Student: A lysine on one of the target's loops touches both a strand and a helix of the binder. The target is an AMP-binding protein from Actinomycetes, and the binder is a 64-residue minibinder.

Target sequence: MQEPLTRSYLPADASRPVLDLTIGDVLRNAASTAPDRLALVEIAPPGTALSRTDRTDRTWTYAQLLDDAEHAASWLAARFAPGEYIAVWAPNIPEWVVLQYGAALAGLVLATVNPALRGAELEHVLSQSGAVGLLLTDSFRETDMAAAVERTRPRLPRLRERVSFTGWLAEVRGTALRPLPRVGPGAAAQIQYTSGTTGTPKGAVLHHRGLVTNAAFVAARAGSPGTGSGAAHCRCSTPPAAI

Starting binder: MPPRRRIITIRLRDPEGRTEVFTFFISPDDDVEEALPDVIPFLYEYSPPLSSGFEVEIEVEDED

Structure prediction before any mutation:
Amino acid sequence: MQEPLTRSYLPADASRPVLDLTIGDVLRNAASTAPDRLALVEIAPPGTALSRTDRTDRTWTYAQLLDDAEHAASWLAARFAPGEYIAVWAPNIPEWVVLQYGAALAGLVLATVNPALRGAELEHVLSQSGAVGLLLTDSFRETDMAAAVERTRPRLPRLRERVSFTGWLAEVRGTALRPLPRVGPGAAAQIQYTSGTTGTPKGAVLHHRGLVTNAAFVAARAGSPGTGSGAAHCRCSTPPAAI
Amino acid sequence: MPPRRRIITIRLRDPEGRTEVFTFFISPDDDVEEALPDVIPFLYEYSPPLSSGFEVEIEVEDED
């Protein structure tokens, strides 16, 4: 009889360790081990003329990223309770990454919304996830995202907070640190939506352990220790940043 | 009023007693058996490597 399993049950795959860690643990460990190494670099679009003074590539060391993430987590904890869903509708700018770690440290579940989604798809994700907060860029390409949200908001009664990333990082840095909840590796961390083969998009709730373990596994297959990279508005050296 | 979402909870347990829990939201109009092919890849991608022969429990509930 054929075994129905398609994942590797070979001894080599079965010998890979489960990383029983939260997303926050990964960042704290990196900051403890290599505080001064670059963790996050803002990437300018190709062909952009360089501005040497007021728009250099923004960078974060691991210590700096952890500091911003802890302030972001405190900012979030003042507004949301652990286990609540918040959404992000933005390209992968540095603020997106800071929010991802901040939400993870605050015990929130982050619903990531593709910045190309519009109208009914955006409303579906926000409604079905039950997101109570939304952080967004004001615009992306030719889309006025702020206006799009306002047209949808009357049909989203659970959404109580909408926050522009414009000026957000400065506000975060001015926020006093507060005690954060304990977050276990089995806690929900993110929800991802898929188009599926039939019906409406489906939401997959991903826990911390799964996200951390998967990111390490992908990096190992690429032959790059802990450095995933791709075409994005920024690059982060810690595992879950690309999600 | 129809429910807001249908929740699929999938619990995996291997013979060594390790457990993983996955949660999926689908439309209340969606049939669970038709949705499973769309959600199963997430089990394989985000599960740790499990030994062969794991137990699977699936629960479904509708939520407002």

How do they fit together?

Tutor: That lysine is Lys202. Beside it, the binder's second strand pairs with the target's Gly203 and Val205, while its helix reaches across to the target's Leu206 and Leu211. Structures and outcomes here are all computed, with a model's rating of the interface standing in for any assay.

Student: What does F25Q do?

Tutor: The binder's Phe25, on the second strand, nestles among the target's Tyr85, Gln128, Ser129, Ile191 and Val205. With glutamine, predicted binding is reduced. The backbone bond to the target's Gly203 survives, but packing shrinks to Gln128 and Ile191. A flexible polar side chain probably fills this partly hydrophobic pocket less well.

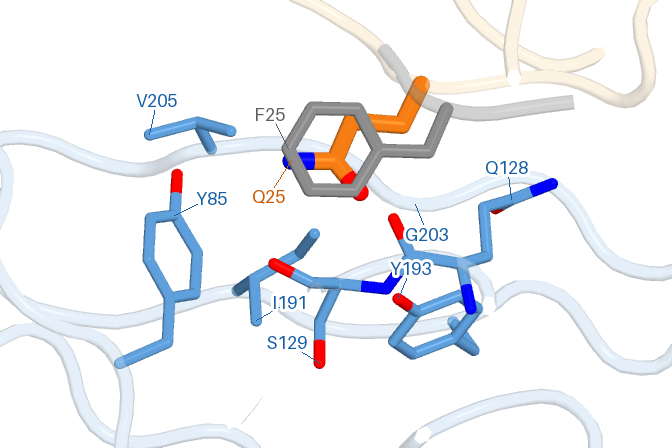
F25Q is shown with the old side chain gray, the new one orange and target residues blue, including Tyr85, Gln128 and Ile191. Throughout, dashed lines are the polar contacts of just the one model drawn; only those that persist from model to model count as bonds in the text.

Student: And T23P, on the same strand?

Tutor: The binder's Thr23 rests against the target's Val205 and shares a backbone hydrogen bond with it. Proline is predicted to strengthen binding, so this candidate becomes the current lead. Both contacts remain, and the binder's Arg4 gains contact with the target's Ser127. Proline may hold the backbone in a shape suited to pairing.

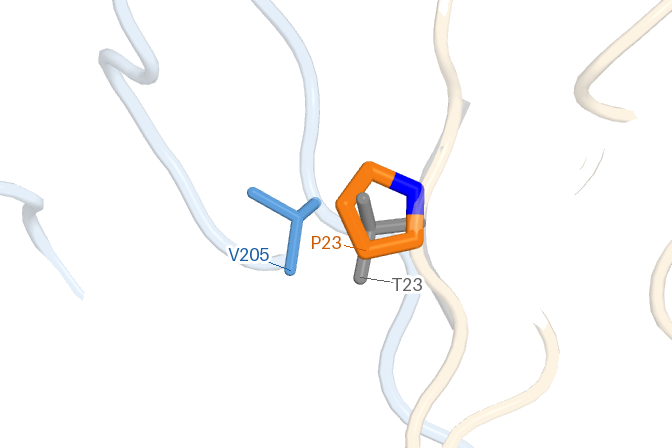
T23P is shown beside the target's Val205.

Student: How does V21P+S27D+D30E fare?

Tutor: The binder's Val21 grazes the target's His207, while its loop residues Ser27 and Asp30 skim Gln128, Thr200 and Lys202 between them. This candidate is inferior by the score. Asp27 hydrogen-bonds to Gln128 and Thr200, and Glu30 forms a salt bridge with Lys202, but the binder's Ile26 loses its backbone bond to Gln128. Proline might distort the strand at position 21, though its effect isn't isolated.

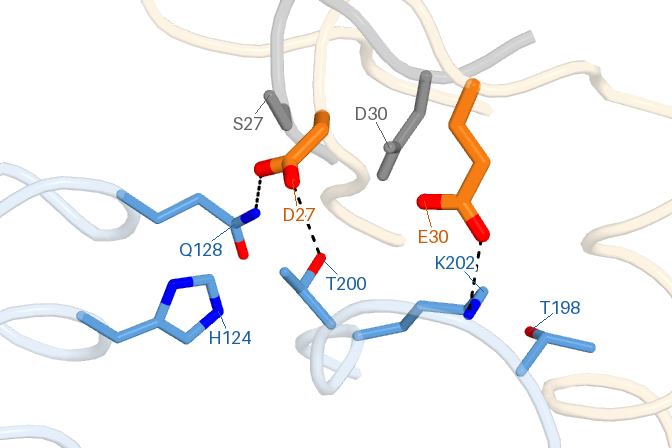
S27D and D30E appear near the target's Gln128, Thr200 and Lys202.

Student: What about R5V, on the first strand?

Tutor: The binder's Arg5 leans on the target's Gln128 and hydrogen-bonds to the backbone there and at Ser129. Predicted binding is unchanged, and the current lead stays. Valine keeps only the packing against Gln128, suggesting that those hydrogen bonds add little.

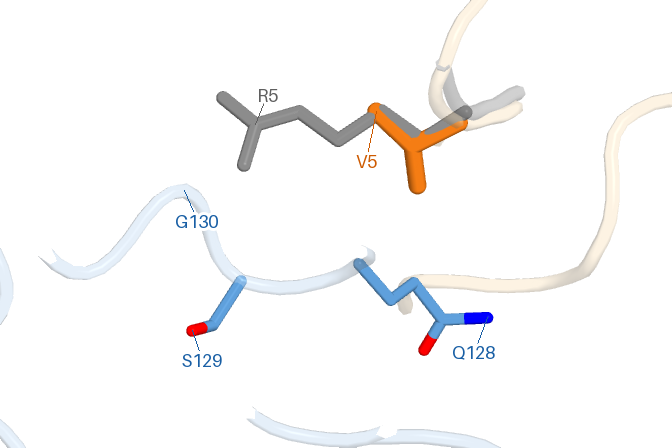
R5V is drawn with the target's Gln128, Ser129 and Gly130.

Student: What happens with F25E+L50M+S51N?

Tutor: The binder's Phe25 occupies the pocket, its loop residue Leu50 has no lasting contact, and Ser51 brushes the target's Leu10. The combination is predicted to be severely damaging. No reliable bound arrangement emerges, so new contacts can't be read. Burying a charge beside the target's Ile191 is a plausible cause, given that even neutral glutamine does poorly there.

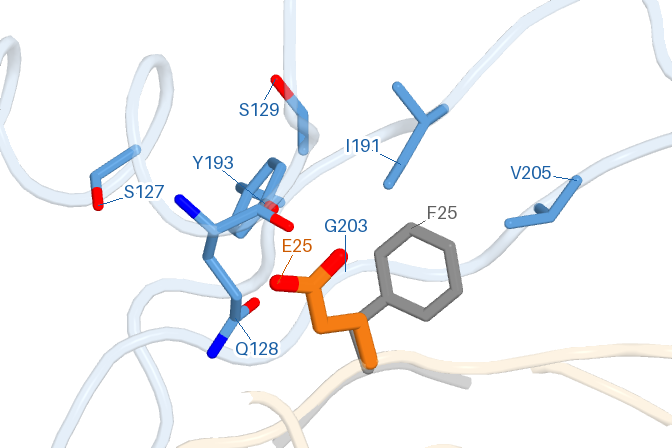
F25E is overlaid on the earlier design's pose, near the target's Gln128, Ile191 and Val205.

Student: And F22W+D30S+F42H?

Tutor: The binder's Phe22 touches the target's His207, Asp30 lies at the fringe of Thr200 and Lys202, and Phe42 on the helix covers Thr194 and Ala204. Together these edits are predicted to diminish binding. Trp22 also reaches the target's Leu206, His42 keeps both partners, and Ser30 has none. The contacts don't explain the decline, although histidine may be too polar for its patch.

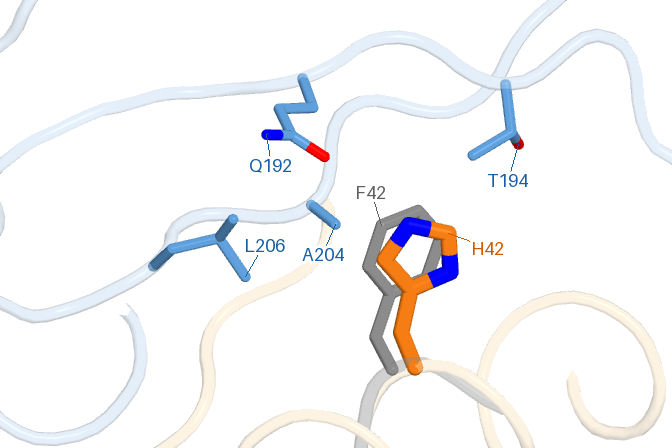
F42H appears with the target's Thr194, Ala204 and Leu206.

Student: What comes of D38K+Y46P+P49Y?

Tutor: On the binder's helix, Asp38 bonds to the target's Thr198 and forms a salt bridge with Lys202, while Tyr46 lies against Leu206, Gly210, Leu211 and Asn214. The binder's Pro49 just reaches the target's Val18. Predicted binding is greatly reduced, and the binder can't be placed with confidence. Lysine facing lysine could repel, and proline could disrupt the helix while removing a large contact surface.

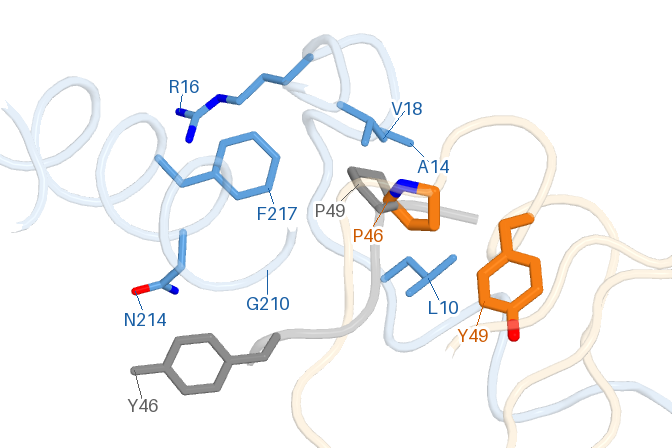
Y46P and P49Y are laid onto the earlier design's pose, near the target's Val18, Gly210 and Asn214.

Student: What does D30E do alone?

Tutor: The binder's Asp30 only skims the target's Thr200 and Lys202. The edit is predicted to be tolerated, with no real gain, and isn't kept. The longer glutamate hydrogen-bonds to Thr200 and forms a salt bridge with Lys202. Such bonds may do little more than replace those made with water.

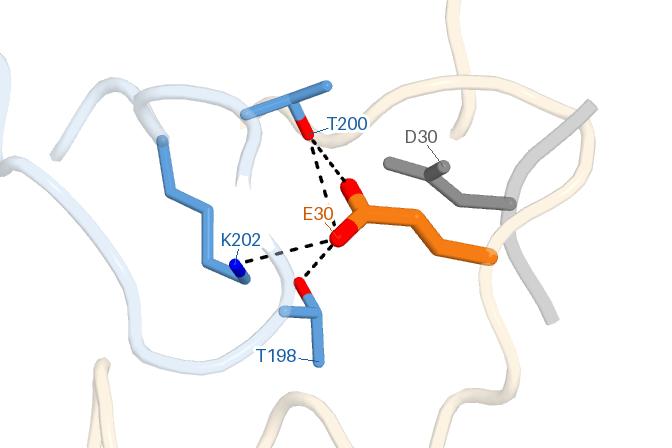
D30E is shown with the target's Thr198, Thr200 and Lys202.

Student: How about R4Q+P23V+D38L?

Tutor: The binder's Arg4 bonds to the target's backbone at Ser127 and Gln128 and lies against Arg158, despite their like charges. Its Pro23 pairs with Val205, and its Asp38 holds Thr198 and Lys202. This set is predicted to weaken binding sharply. The binder shifts, Gln4 has no stable partner, and Leu38 touches Lys202 without a salt bridge, though Val23 keeps the strand pairing. Lost polar anchors and lost rigidity could both contribute.

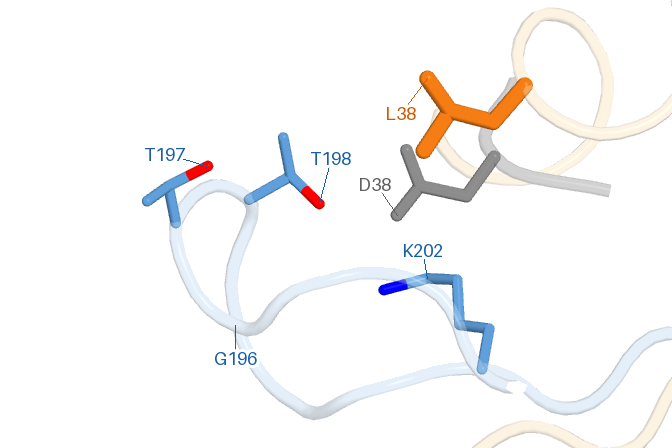
D38L appears beside the target's Thr197, Thr198 and Lys202.

Student: And E20Q+P23E+S52E?

Tutor: The binder's Glu20 hydrogen-bonds to the target's His207 and forms a salt bridge with Arg209. Its Pro23 sits on Val205, and its Ser52 has no regular partner. The candidate is inferior to the current lead by the score. Gln20 hardly reaches Arg209, and the binder's Phe22 leaves His207, while Glu23 keeps the pairing and Glu52 bonds to the target's Tyr9. Losing the salt bridge, the proline or both may outweigh that new bond.

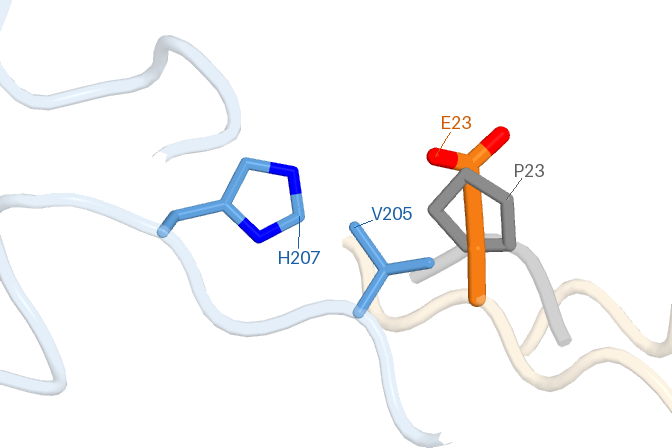
P23E is drawn with the target's Val205 and His207.

Student: What does D30E+Y46F+S52P give?

Tutor: The binder's Asp30 and Ser52 make little or no contact, while its Tyr46 covers the target's patch around Leu206 and Leu211. Predicted binding is improved, and all three edits join T23P in the current lead. Glu30 forms a salt bridge with Lys202, Phe46 contacts Leu206, Leu211 and Asn214, and Pro52 stays free. The binder's Phe22 also gains Leu206. Since D30E alone is neutral, a more hydrophobic ring among the leucines or a stiffer loop may be responsible.

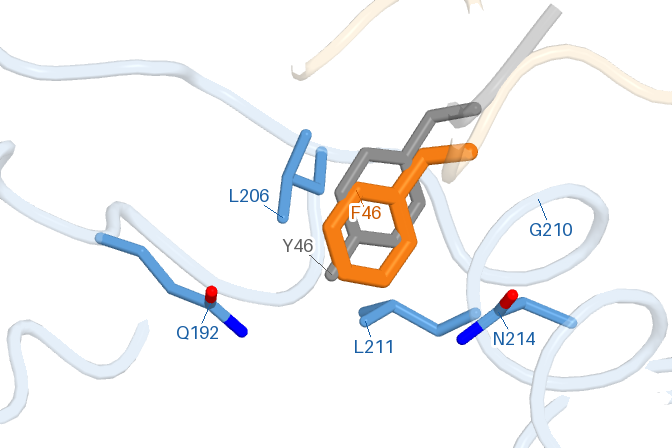
Y46F is shown among the target's Leu206, Leu211 and Asn214.

Student: What about E34D+P52L+D64Q?

Tutor: The binder's Glu34 and Pro52 have no lasting contacts, and its terminal Asp64 bonds through its backbone to the target's Arg158. These edits are predicted to weaken binding. Gln64 keeps that bond and Asp34 adds a backbone bond to the target's Thr198, but binder residues 47 to 49 lose contacts with Arg16, His207 and Val18. Perhaps Pro52 helps shape that loop in a way leucine can't.

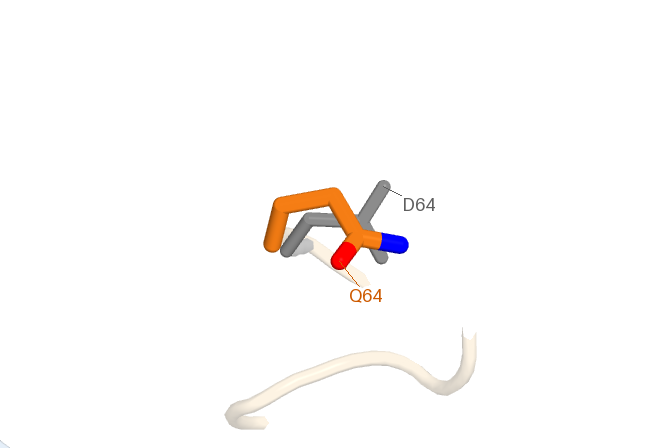
D64Q is shown with no target residue near enough to draw.

Student: And S27W?

Tutor: The binder's Ser27 lightly touches the target's His124, Gln128 and Thr200. Tryptophan is predicted to be damaging. It settles against His124, Ser127 and Gln128 on the target's helix. Meanwhile, Lys202 trades the binder's Ala35 for Val39, and the binder's Asp64 loses its bond to Arg158. The bulky ring may nudge the rest of the interface out of place.

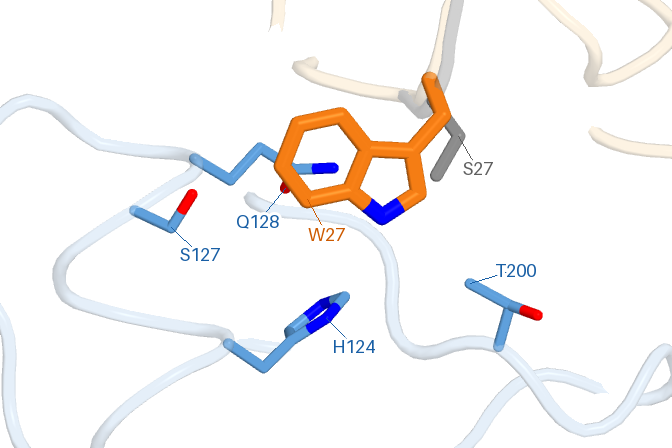
S27W appears near the target's His124, Ser127 and Gln128.

Student: How does E34N+A35G+F46L do?

Tutor: All three lie on the binder's helix, where Glu34 is free, Ala35 touches the target's Lys202, and Phe46 covers the leucine patch. The candidate is far inferior by the score and yields no trustworthy pose. Glycine may loosen the helix, and leucine may cover the patch less fully than a ring, but their effects can't be separated.

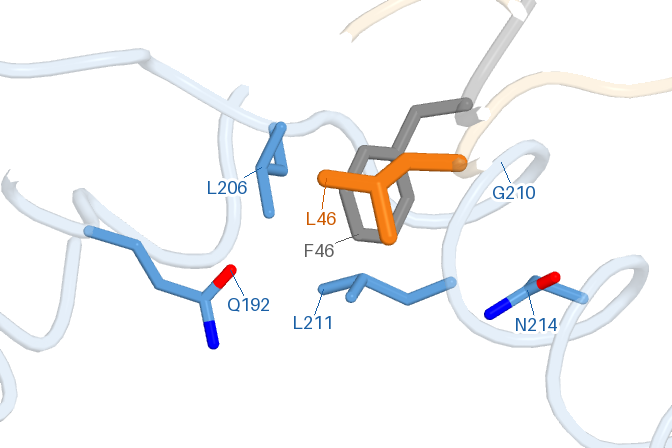
F46L is overlaid on the earlier design's pose, beside the target's Leu206, Leu211 and Asn214.

Student: What follows from P23Y+F25T+P48F?

Tutor: The binder's Pro23 pairs with the target's Val205, Phe25 fills the pocket, and Pro48 fits against Val18, His207, Arg209 and Gly210. The edits are predicted to diminish binding greatly, leaving the binder's placement uncertain. Threonine is probably too small and polar for the pocket, and removing two prolines may compound the loss.

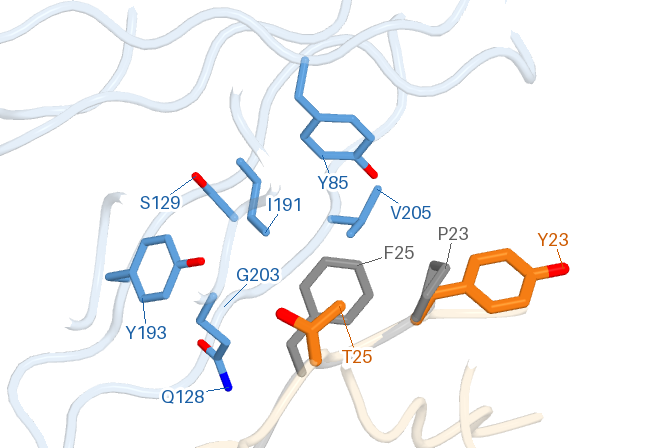
F25T and P23Y are laid onto the earlier design's pose, near the target's Tyr85, Ile191 and Val205.

Student: And R5V+S27D+F54Y?

Tutor: The binder's Arg5 bonds to the target's backbone at Gln128 and Ser129, Ser27 skims His124, Gln128 and Thr200, and Phe54, in a loop, rests on Leu10. This combination is predicted to boost binding and becomes the current lead. Val5 stays against Gln128, Asp27 hydrogen-bonds to Gln128 and Thr200, and Tyr54 meets the target's Leu5. R5V alone is neutral in an earlier design, which points toward the other two edits, though S27D also appears in an inferior candidate.

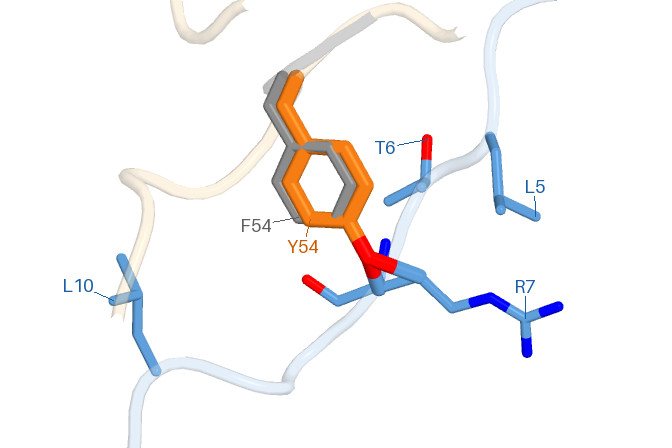
F54Y is drawn with the target's Leu5, Thr6, Arg7 and Leu10.

Student: What does P49Y+Y54D+E59K do?

Tutor: The binder's Pro49 touches the target's Val18, Tyr54 touches Leu5, and Glu59, on the third strand, grazes Gln2. Predicted binding is reduced. Tyr49 reaches Val18 and Arg209, but Asp54 and Lys59 make no lasting contact, and the binder's Phe22 and Pro48 lose some packing. Uncovering Leu5 and reshaping the loop are both plausible costs.

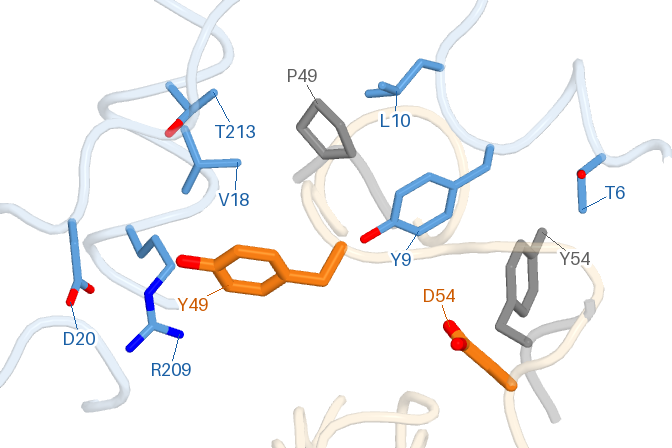
P49Y and Y54D appear with the target's Leu10, Val18 and Arg209.

Student: Which design comes out best overall?

Tutor: The one carrying R5V+T23P+S27D+D30E+Y46F+S52P+F54Y. Its predicted binding is greatly improved over the start, and its interface is modelled with confidence.

Final binder: MPPRVRIITIRLRDPEGRTEVFPFFIDPDEDVEEALPDVIPFLYEFSPPLSPGYEVEIEVEDED

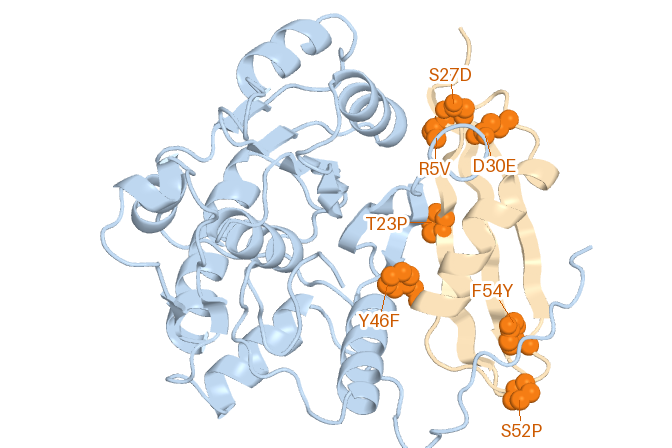
The whole final complex shows the target in pale blue and the binder in pale orange, with side chains that differ from the start as orange spheres.

Student: So what does this target want from a binder?

Tutor: The predictions favor a strand paired with the target's Gly203 and Val205, with proline at binder position 23 and phenylalanine at 25, in the pocket by the target's Tyr85 and Ile191. Single edits support both choices.

Less directly, they favor phenylalanines at binder positions 22, 42 and 46, over the target's Ala204, Leu206 and Leu211, and an aromatic ring at 54 near Leu5. Acidic side chains seem to suit the rim, with the binder's Glu20 facing Arg209, Asp38 facing Lys202, and Asp27 linking Gln128 and Thr200. Prolines at binder positions 48, 49 and 52 may keep their loop in shape.

They disfavor polar or charged residues at binder position 25, tryptophan at 27, and probably helix-breaking residues or a positive charge opposite the target's Lys202. Extra contacts alone don't ensure better predicted binding, especially when they displace existing ones.